Nanobody variants against an HPr domain-containing protein from Cupriavidus

An arginine projected from a helix of the target, a Cupriavidus HPr domain-containing protein, offering a charged tip for pairing and a long aliphatic stem for packing. Every structure and binding effect described here was computed, and none was measured.

Target sequence: MSSPHGLQGRRATRLTTTASQFECNIQLSSNDCAADAKNVSEVMRLSARAGLRLRIQASGPDESVALRVICALLTD

Starting nanobody (VHH): QLQLVESGGGLVQAGGSLRLSCTASGSTIIIGWFRQGPGKEREFVAVIIIMRGRTYYVDSVKGRFTISRDNAKNTLYLQMNSLKSEDTAVYYCAAEGTEDQGYFYWGKGTRVTVSS

Folding the sequences together gives this model.
């Protein structure tokens, strides 16, 4: 994932709002840090390392669509 | 290279309806609508998973918007009813193509303005 500003501010809110629309659990991780994608404070703390490679994992009934939609928003 | 062309935007009074269209140039895994309102980030509105036919909506539009697809015309529709001022945005068609999994292609957008 590449982002000129990471997941700070409005981008973190956009991600968490979108993630919250899905029933599955969604986690973002980088190195030794992880964040619940539905928790804006955790996402902001993780995104303070702008430019880091992020792993997105989803587990649940709508996991496939959640990953694809979140990927679309992160790469717009 | 997947191309997406939107149409159907315009000015409408609150409570009114509009129908947006998007024509895709190729096969898609998932196709749908996103929007960007004044001073806001782009947000998810509705998508269709092509193989399963399953639809997903953001909570704020459930019961008011309906996403559908005409396979013969390779065209995606968004029927927007009971429009509210907060629905004012540029609406983008977006899709993940079968040849470029993990990448979304975007249309140029169509503007929808809801006057109160």
């Amino acid at each position: 994932m590449s982002s000129p500003h990471g997941l700070q501010g409005r981008r973190a809110t956009r991600l968490t709002t979108t993630a919250s629309q899905f029933e599955c659990n969604i986690q973002l991780s980088s190195n030794d840090c992880a964040a619940d994608a539905k928790n804006v404070s955790e996402v902001m703390r993780l995104s303070a390392r702008a430019g880091l490679r992020l792993r997105i994992q989803a587990s649940g009934p709508d996991e496939s669509v959640a990953l694809r939609v979140i990927c679309a928003l992160l790469t717009d | 290279q997947l191309q997406l062309v939107e149409s159907g935007g315009g000015l409408v009074q609150a409570g009114g309806s509009l129908r947006l269209s998007c024509t895709a140039s190729g096969s898609t895994i998932i196709i749908g609508w996103f929007r960007q309102g004044p001073g806001k980030e782009r947000e998810f509105v509705a998508v269709i998973i092509i193989m399963r036919g399953r639809t997903y909506y953001v909570d704020s539009v459930k019961g008011r918007f309906t996403i559908s697809r005409d396979n013969a015309k390779n065209t995606l529709y968004l029927q927007m009813n009971s429009l509210k001022s907060e629905d004012t945005a540029v609406y983008y068609c977006a899709a993940e193509g079968t040849e470029d999994q993990g990448y979304f292609y975007w249309g140029k957008g169509t503007r929808v303005t809801v006057s109160s």

Residues were numbered sequentially along each chain, without an antibody scheme. In the starting model that arginine, target R68, paired with binder E96 and touched binder I30 and F104. Binder F34, F44, V47, I49 and Y56 covered a nonpolar patch including target F22, V65, V69 and L73. Each mutant was compared with the parent, the best design at that point, and all replacements were in the binder.

E96->F, in CDR3, gave a poorer predicted binder. The glutamate had formed a salt bridge with target R68, which a phenyl ring could not supply, and the mutant could not be placed confidently on the target.

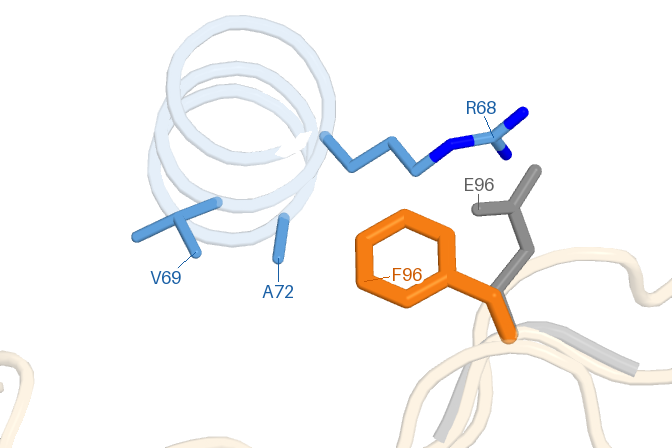
E96->F laid onto the parent's pose, with the old side chain gray, the new one orange and target R68, V69 and A72 blue. Each close-up shows one of several predicted models, with close polar atoms joined by dashes; the text goes by what most predictions agree on, which may be fewer bonds.

G102->F, also in CDR3, improved predicted binding and was carried forward. Glycine had made no steady contact, whereas the ring lay against target L67, R68 and C71, probably burying more nonpolar surface. Binder E96 also gained packing against target R68, and binder R42 exchanged a salt bridge with target D76 for a backbone hydrogen bond to target R14.

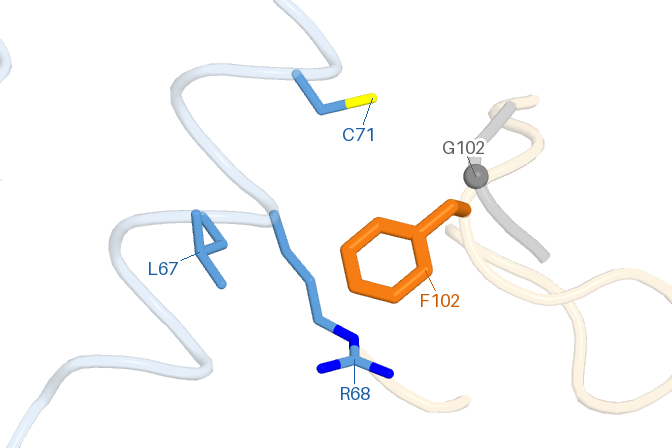
G102->F beside target L67, R68 and C71.

The G97->T mutant underperformed the new parent in silico. Neither residue touched the target steadily, so contacts did not explain the result. A branched side chain may have restricted the shape of CDR3.

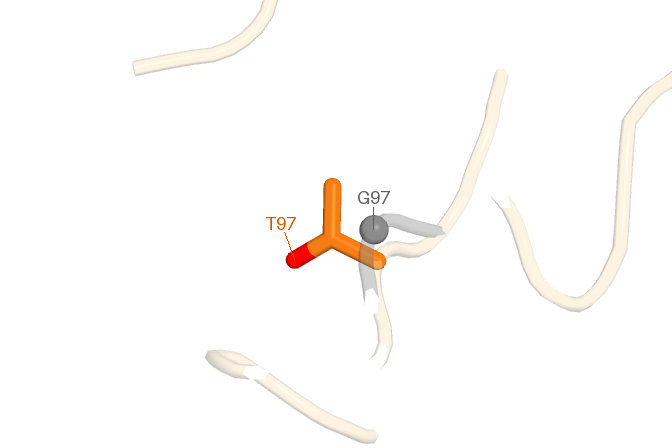
G97->T, with no target residue close enough to draw.

E96->L was expected to reduce affinity sharply. Glutamate had both packed against target R68 and paired with its charge, and no reliable pose emerged with leucine. Similar bulk was apparently no substitute for the carboxylate.

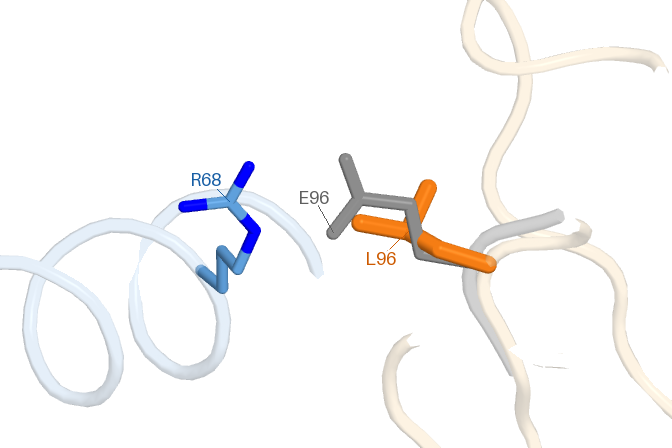
E96->L superimposed on the parent's pose, with target R68.

V47->F, just before CDR2, made a far poorer predicted binder. Valine had rested on target V69, but the mutant's placement was uncertain. The ring was probably too large for this closely fitted spot.

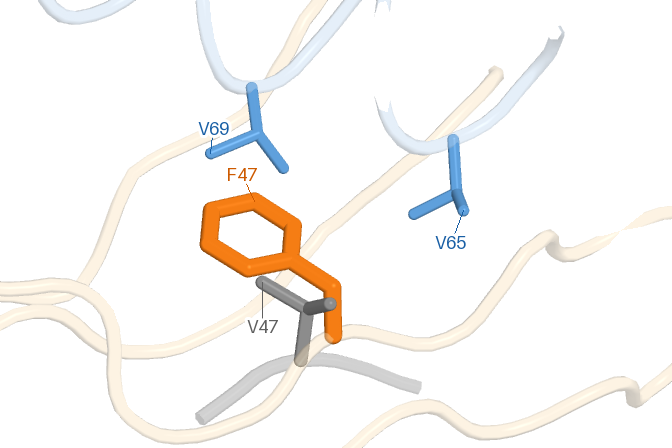
V47->F with target V65 and V69.

With R52->S in CDR2, predicted binding was essentially unchanged, and the parent was kept. Neither side chain had a lasting target contact, which was consistent with tolerance at this position.

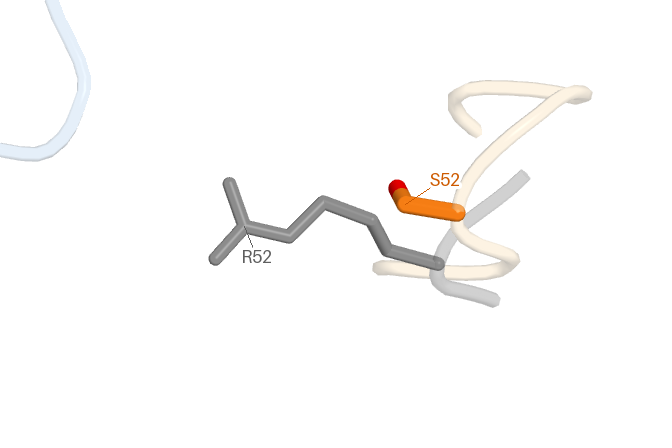
R52->S, with no target residue within drawing range.

E96->W greatly reduced predicted binding. The packing and salt bridge with target R68 gave way to a complex that could not be modelled confidently. Like phenylalanine and leucine, tryptophan presumably left the arginine without a charge partner.

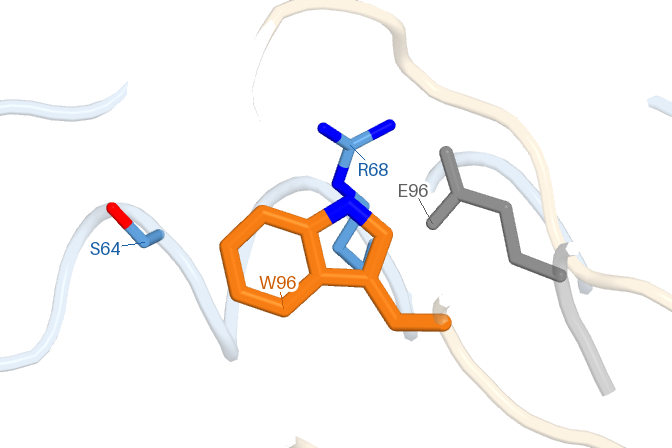
E96->W near target S64 and R68.

R54->Y, in CDR2, outperformed the parent in silico and was retained. Neither residue contacted the target steadily, although binder E41 gained a salt bridge with target R10 elsewhere. The local contacts offered no explanation for the improvement.

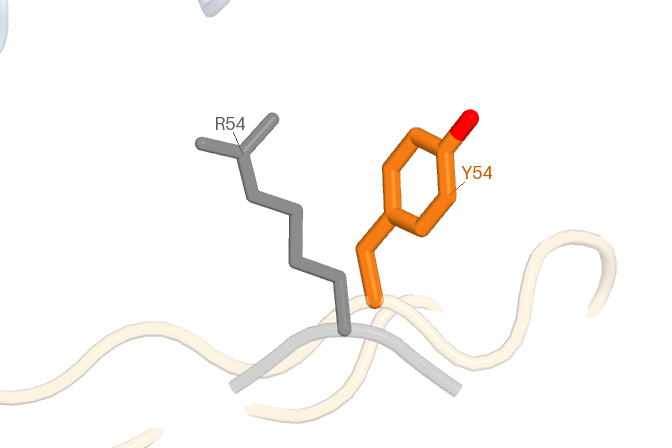
R54->Y, with no target residue near enough to show.

V47->I was expected to reduce affinity greatly. Isoleucine still met target V69, as valine had, but binder I29 lost the contact it made with target R68 in the parent. Together with the phenylalanine result, this suggested that even one extra carbon here could disturb the seating of the nanobody.

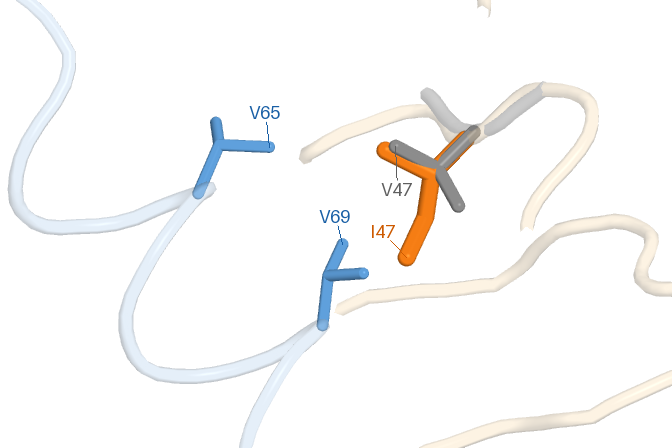
V47->I beside target V65 and V69.

Predicted binding fell steeply with I30->Q in CDR1. Isoleucine had leaned on target R68, and the glutamine mutant had no dependable binding arrangement. A flexible polar amide was probably a poor partner for the arginine's aliphatic stem.

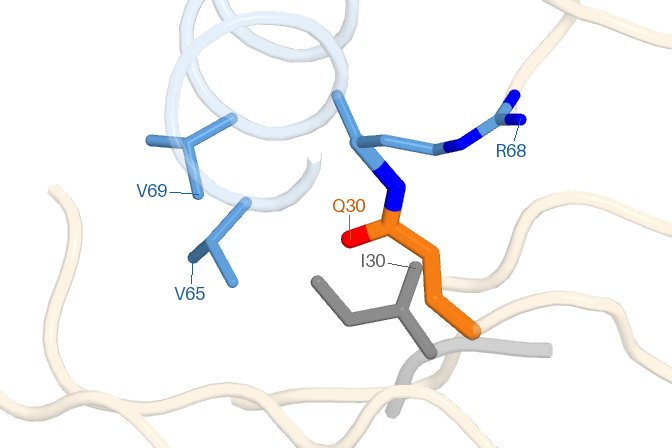
I30->Q with target V65, R68 and V69.

The CDR2 replacement I49->T yielded a much poorer predicted binder. Isoleucine had covered target V65, whereas the position of the mutant remained unresolved. Threonine kept the branching but was shorter and more polar, which likely left the valine poorly covered.

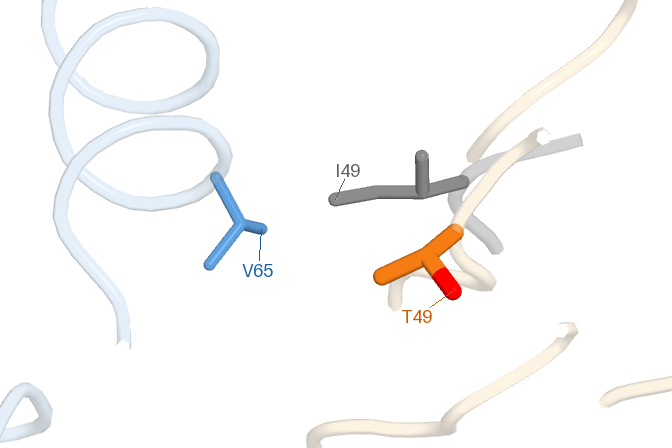
I49->T overlaid on the parent's pose, with target V65.

F102->N underperformed by a wide margin in silico. The ring had spanned target L67, R68 and C71, and no convincing pose was found with asparagine. A small polar group seemed unable to stand in for that broad nonpolar face.

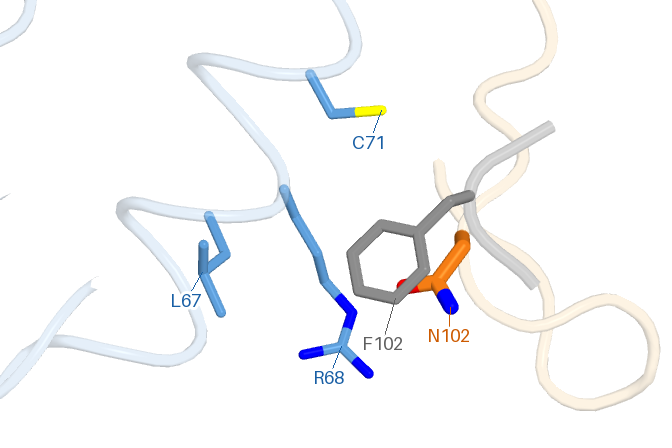
F102->N near target L67, R68 and C71.

Y56->W, just after CDR2, strongly reduced predicted binding. Tyrosine had touched target D62 and V65, while tryptophan kept V65 and reached target Q21 and F22. Elsewhere, binder G39 and R42 lost their backbone hydrogen bonds to target R10 and R14, respectively. The larger ring may have won its local contacts by shifting the rest of the interface.

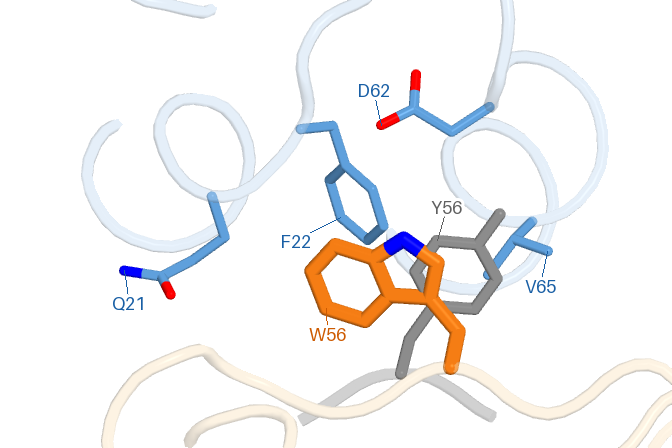
Y56->W among target Q21, F22, D62 and V65.

The CDR1 mutant I29->Q was a far poorer predicted binder. Isoleucine had packed against target R68, but glutamine made no steady contact, again pointing to a need for nonpolar cover there. Binder E41 also lost a salt bridge with target R11, and binder R42 traded its backbone hydrogen bond to target R14 for a salt bridge with target D76.

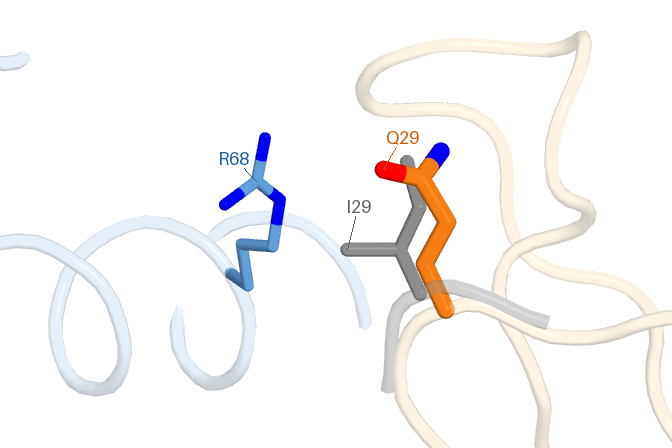
I29->Q with target R68.

F102->D was expected to reduce affinity severely. With the ring removed from target L67, R68 and C71, the modelled complex became unreliable. An acid might seem suited to a neighbouring arginine, but this position appeared to depend on packing instead.

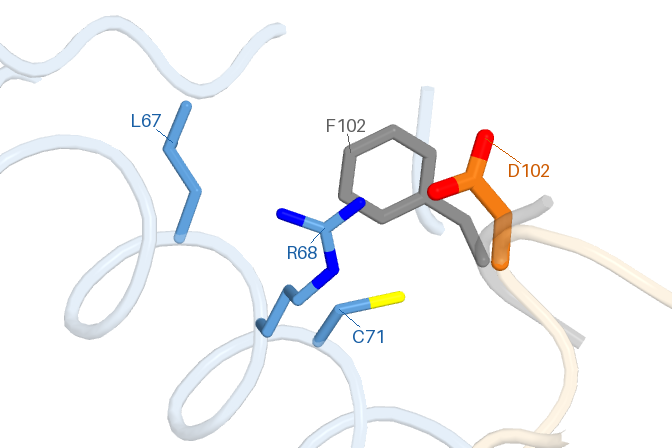
F102->D beside target L67, R68 and C71.

Predicted binding was also much reduced by F102->L. Leucine preserved the nonpolar character that had suited target L67, R68 and C71, yet gave no trustworthy pose. Alongside asparagine and aspartate, it suggested that the ring's size and flatness mattered as well as its hydrophobicity.

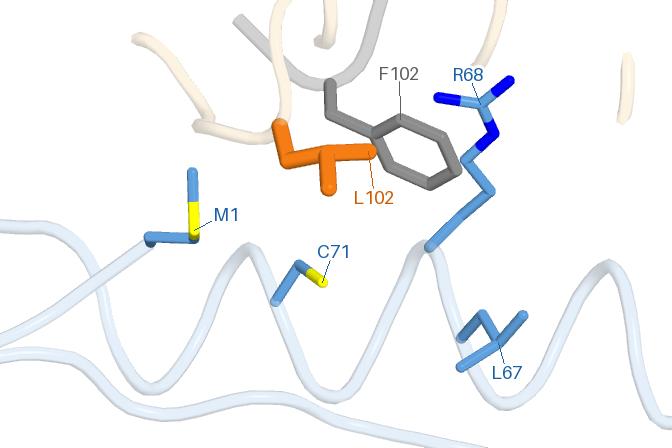
F102->L with target M1, L67, R68 and C71.

F104->W, in CDR3, left predicted binding about the same and was not adopted. Phenylalanine had contacted target R68, C71 and A72. Tryptophan dropped C71 but added a hydrogen bond to the backbone of R68, while binder I29 lost its contact with that arginine. The gains and losses may have cancelled.

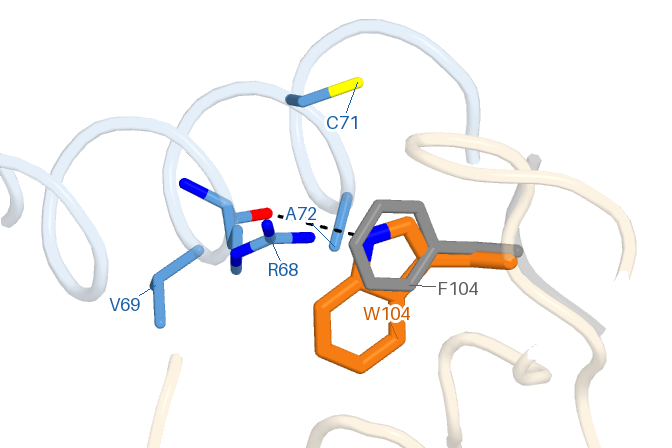
F104->W near target R68, V69, C71 and A72.

Y56->K was expected to enhance affinity, and this mutant became the parent. In place of tyrosine's contacts with target D62 and V65, lysine lay against target F22 and hydrogen-bonded to the backbone of target Q21. Binder Y54 now settled onto target V65. The slender, flexible chain probably reached Q21 and F22 without the disturbance seen with tryptophan.

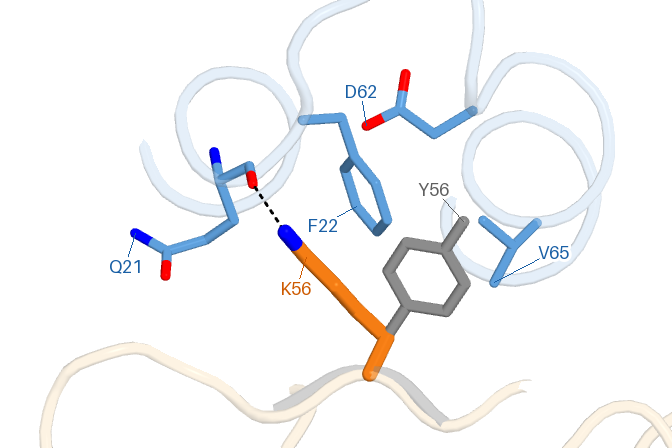
Y56->K among target Q21, F22, D62 and V65.

I30->W underperformed that parent heavily in silico. Tryptophan kept the contact with target R68 and added target A72, but binder E96 no longer packed against the arginine. Binder F34 moved from target A72 to V69, binder V47 gained target V65, and binder E41 swapped a salt bridge with target R10 for one with R14. The bulky ring seemed to force a less favorable fit across the site.

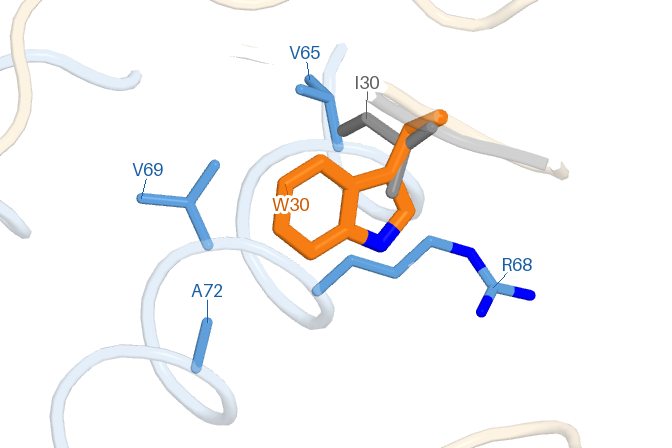
I30->W with target V65, R68, V69 and A72.

The best design overall combined G102->F, R54->Y and Y56->K. It was a far better predicted binder than the starting nanobody, with an interface modelled at moderate confidence.

Final sequence: QLQLVESGGGLVQAGGSLRLSCTASGSTIIIGWFRQGPGKEREFVAVIIIMRGYTKYVDSVKGRFTISRDNAKNTLYLQMNSLKSEDTAVYYCAAEGTEDQFYFYWGKGTRVTVSS

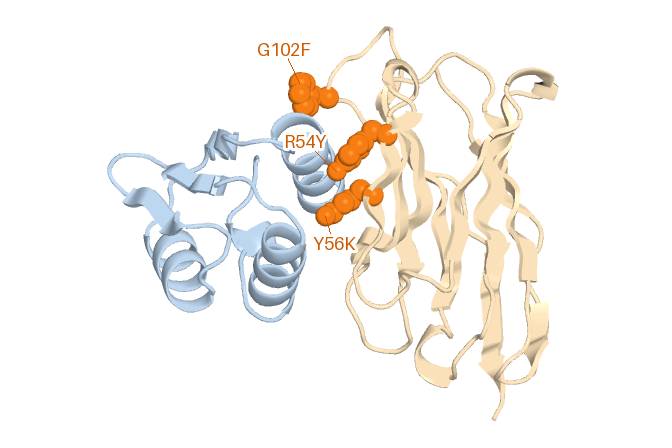
The whole final complex, with the target pale blue, the binder pale orange and the side chains differing from the start as orange spheres.

Overall, the predictions favored a binder that surrounded target R68, with glutamate at 96 for its charge, isoleucines at 29 and 30 for packing, and aromatic rings at 102 and 104 along its helix. Phenylalanine was the best residue tried at 102, while 104 accepted tryptophan too. Over target V69 and V65, they favored a small valine at binder position 47 and a nonpolar isoleucine at 49, with tyrosine at 54 and a slim hydrogen-bond donor, lysine, at 56. Binder F34, F44, V58 and W106 added packing, and G39, E41, R42 and D59 added polar contacts, though none of these was varied. The changes to avoid, by the same predictions, were nonpolar residues at 96, polar ones at 29, 30 or 49, loss of the ring at 102, threonine at 97, and extra bulk at 30, 47 or 56.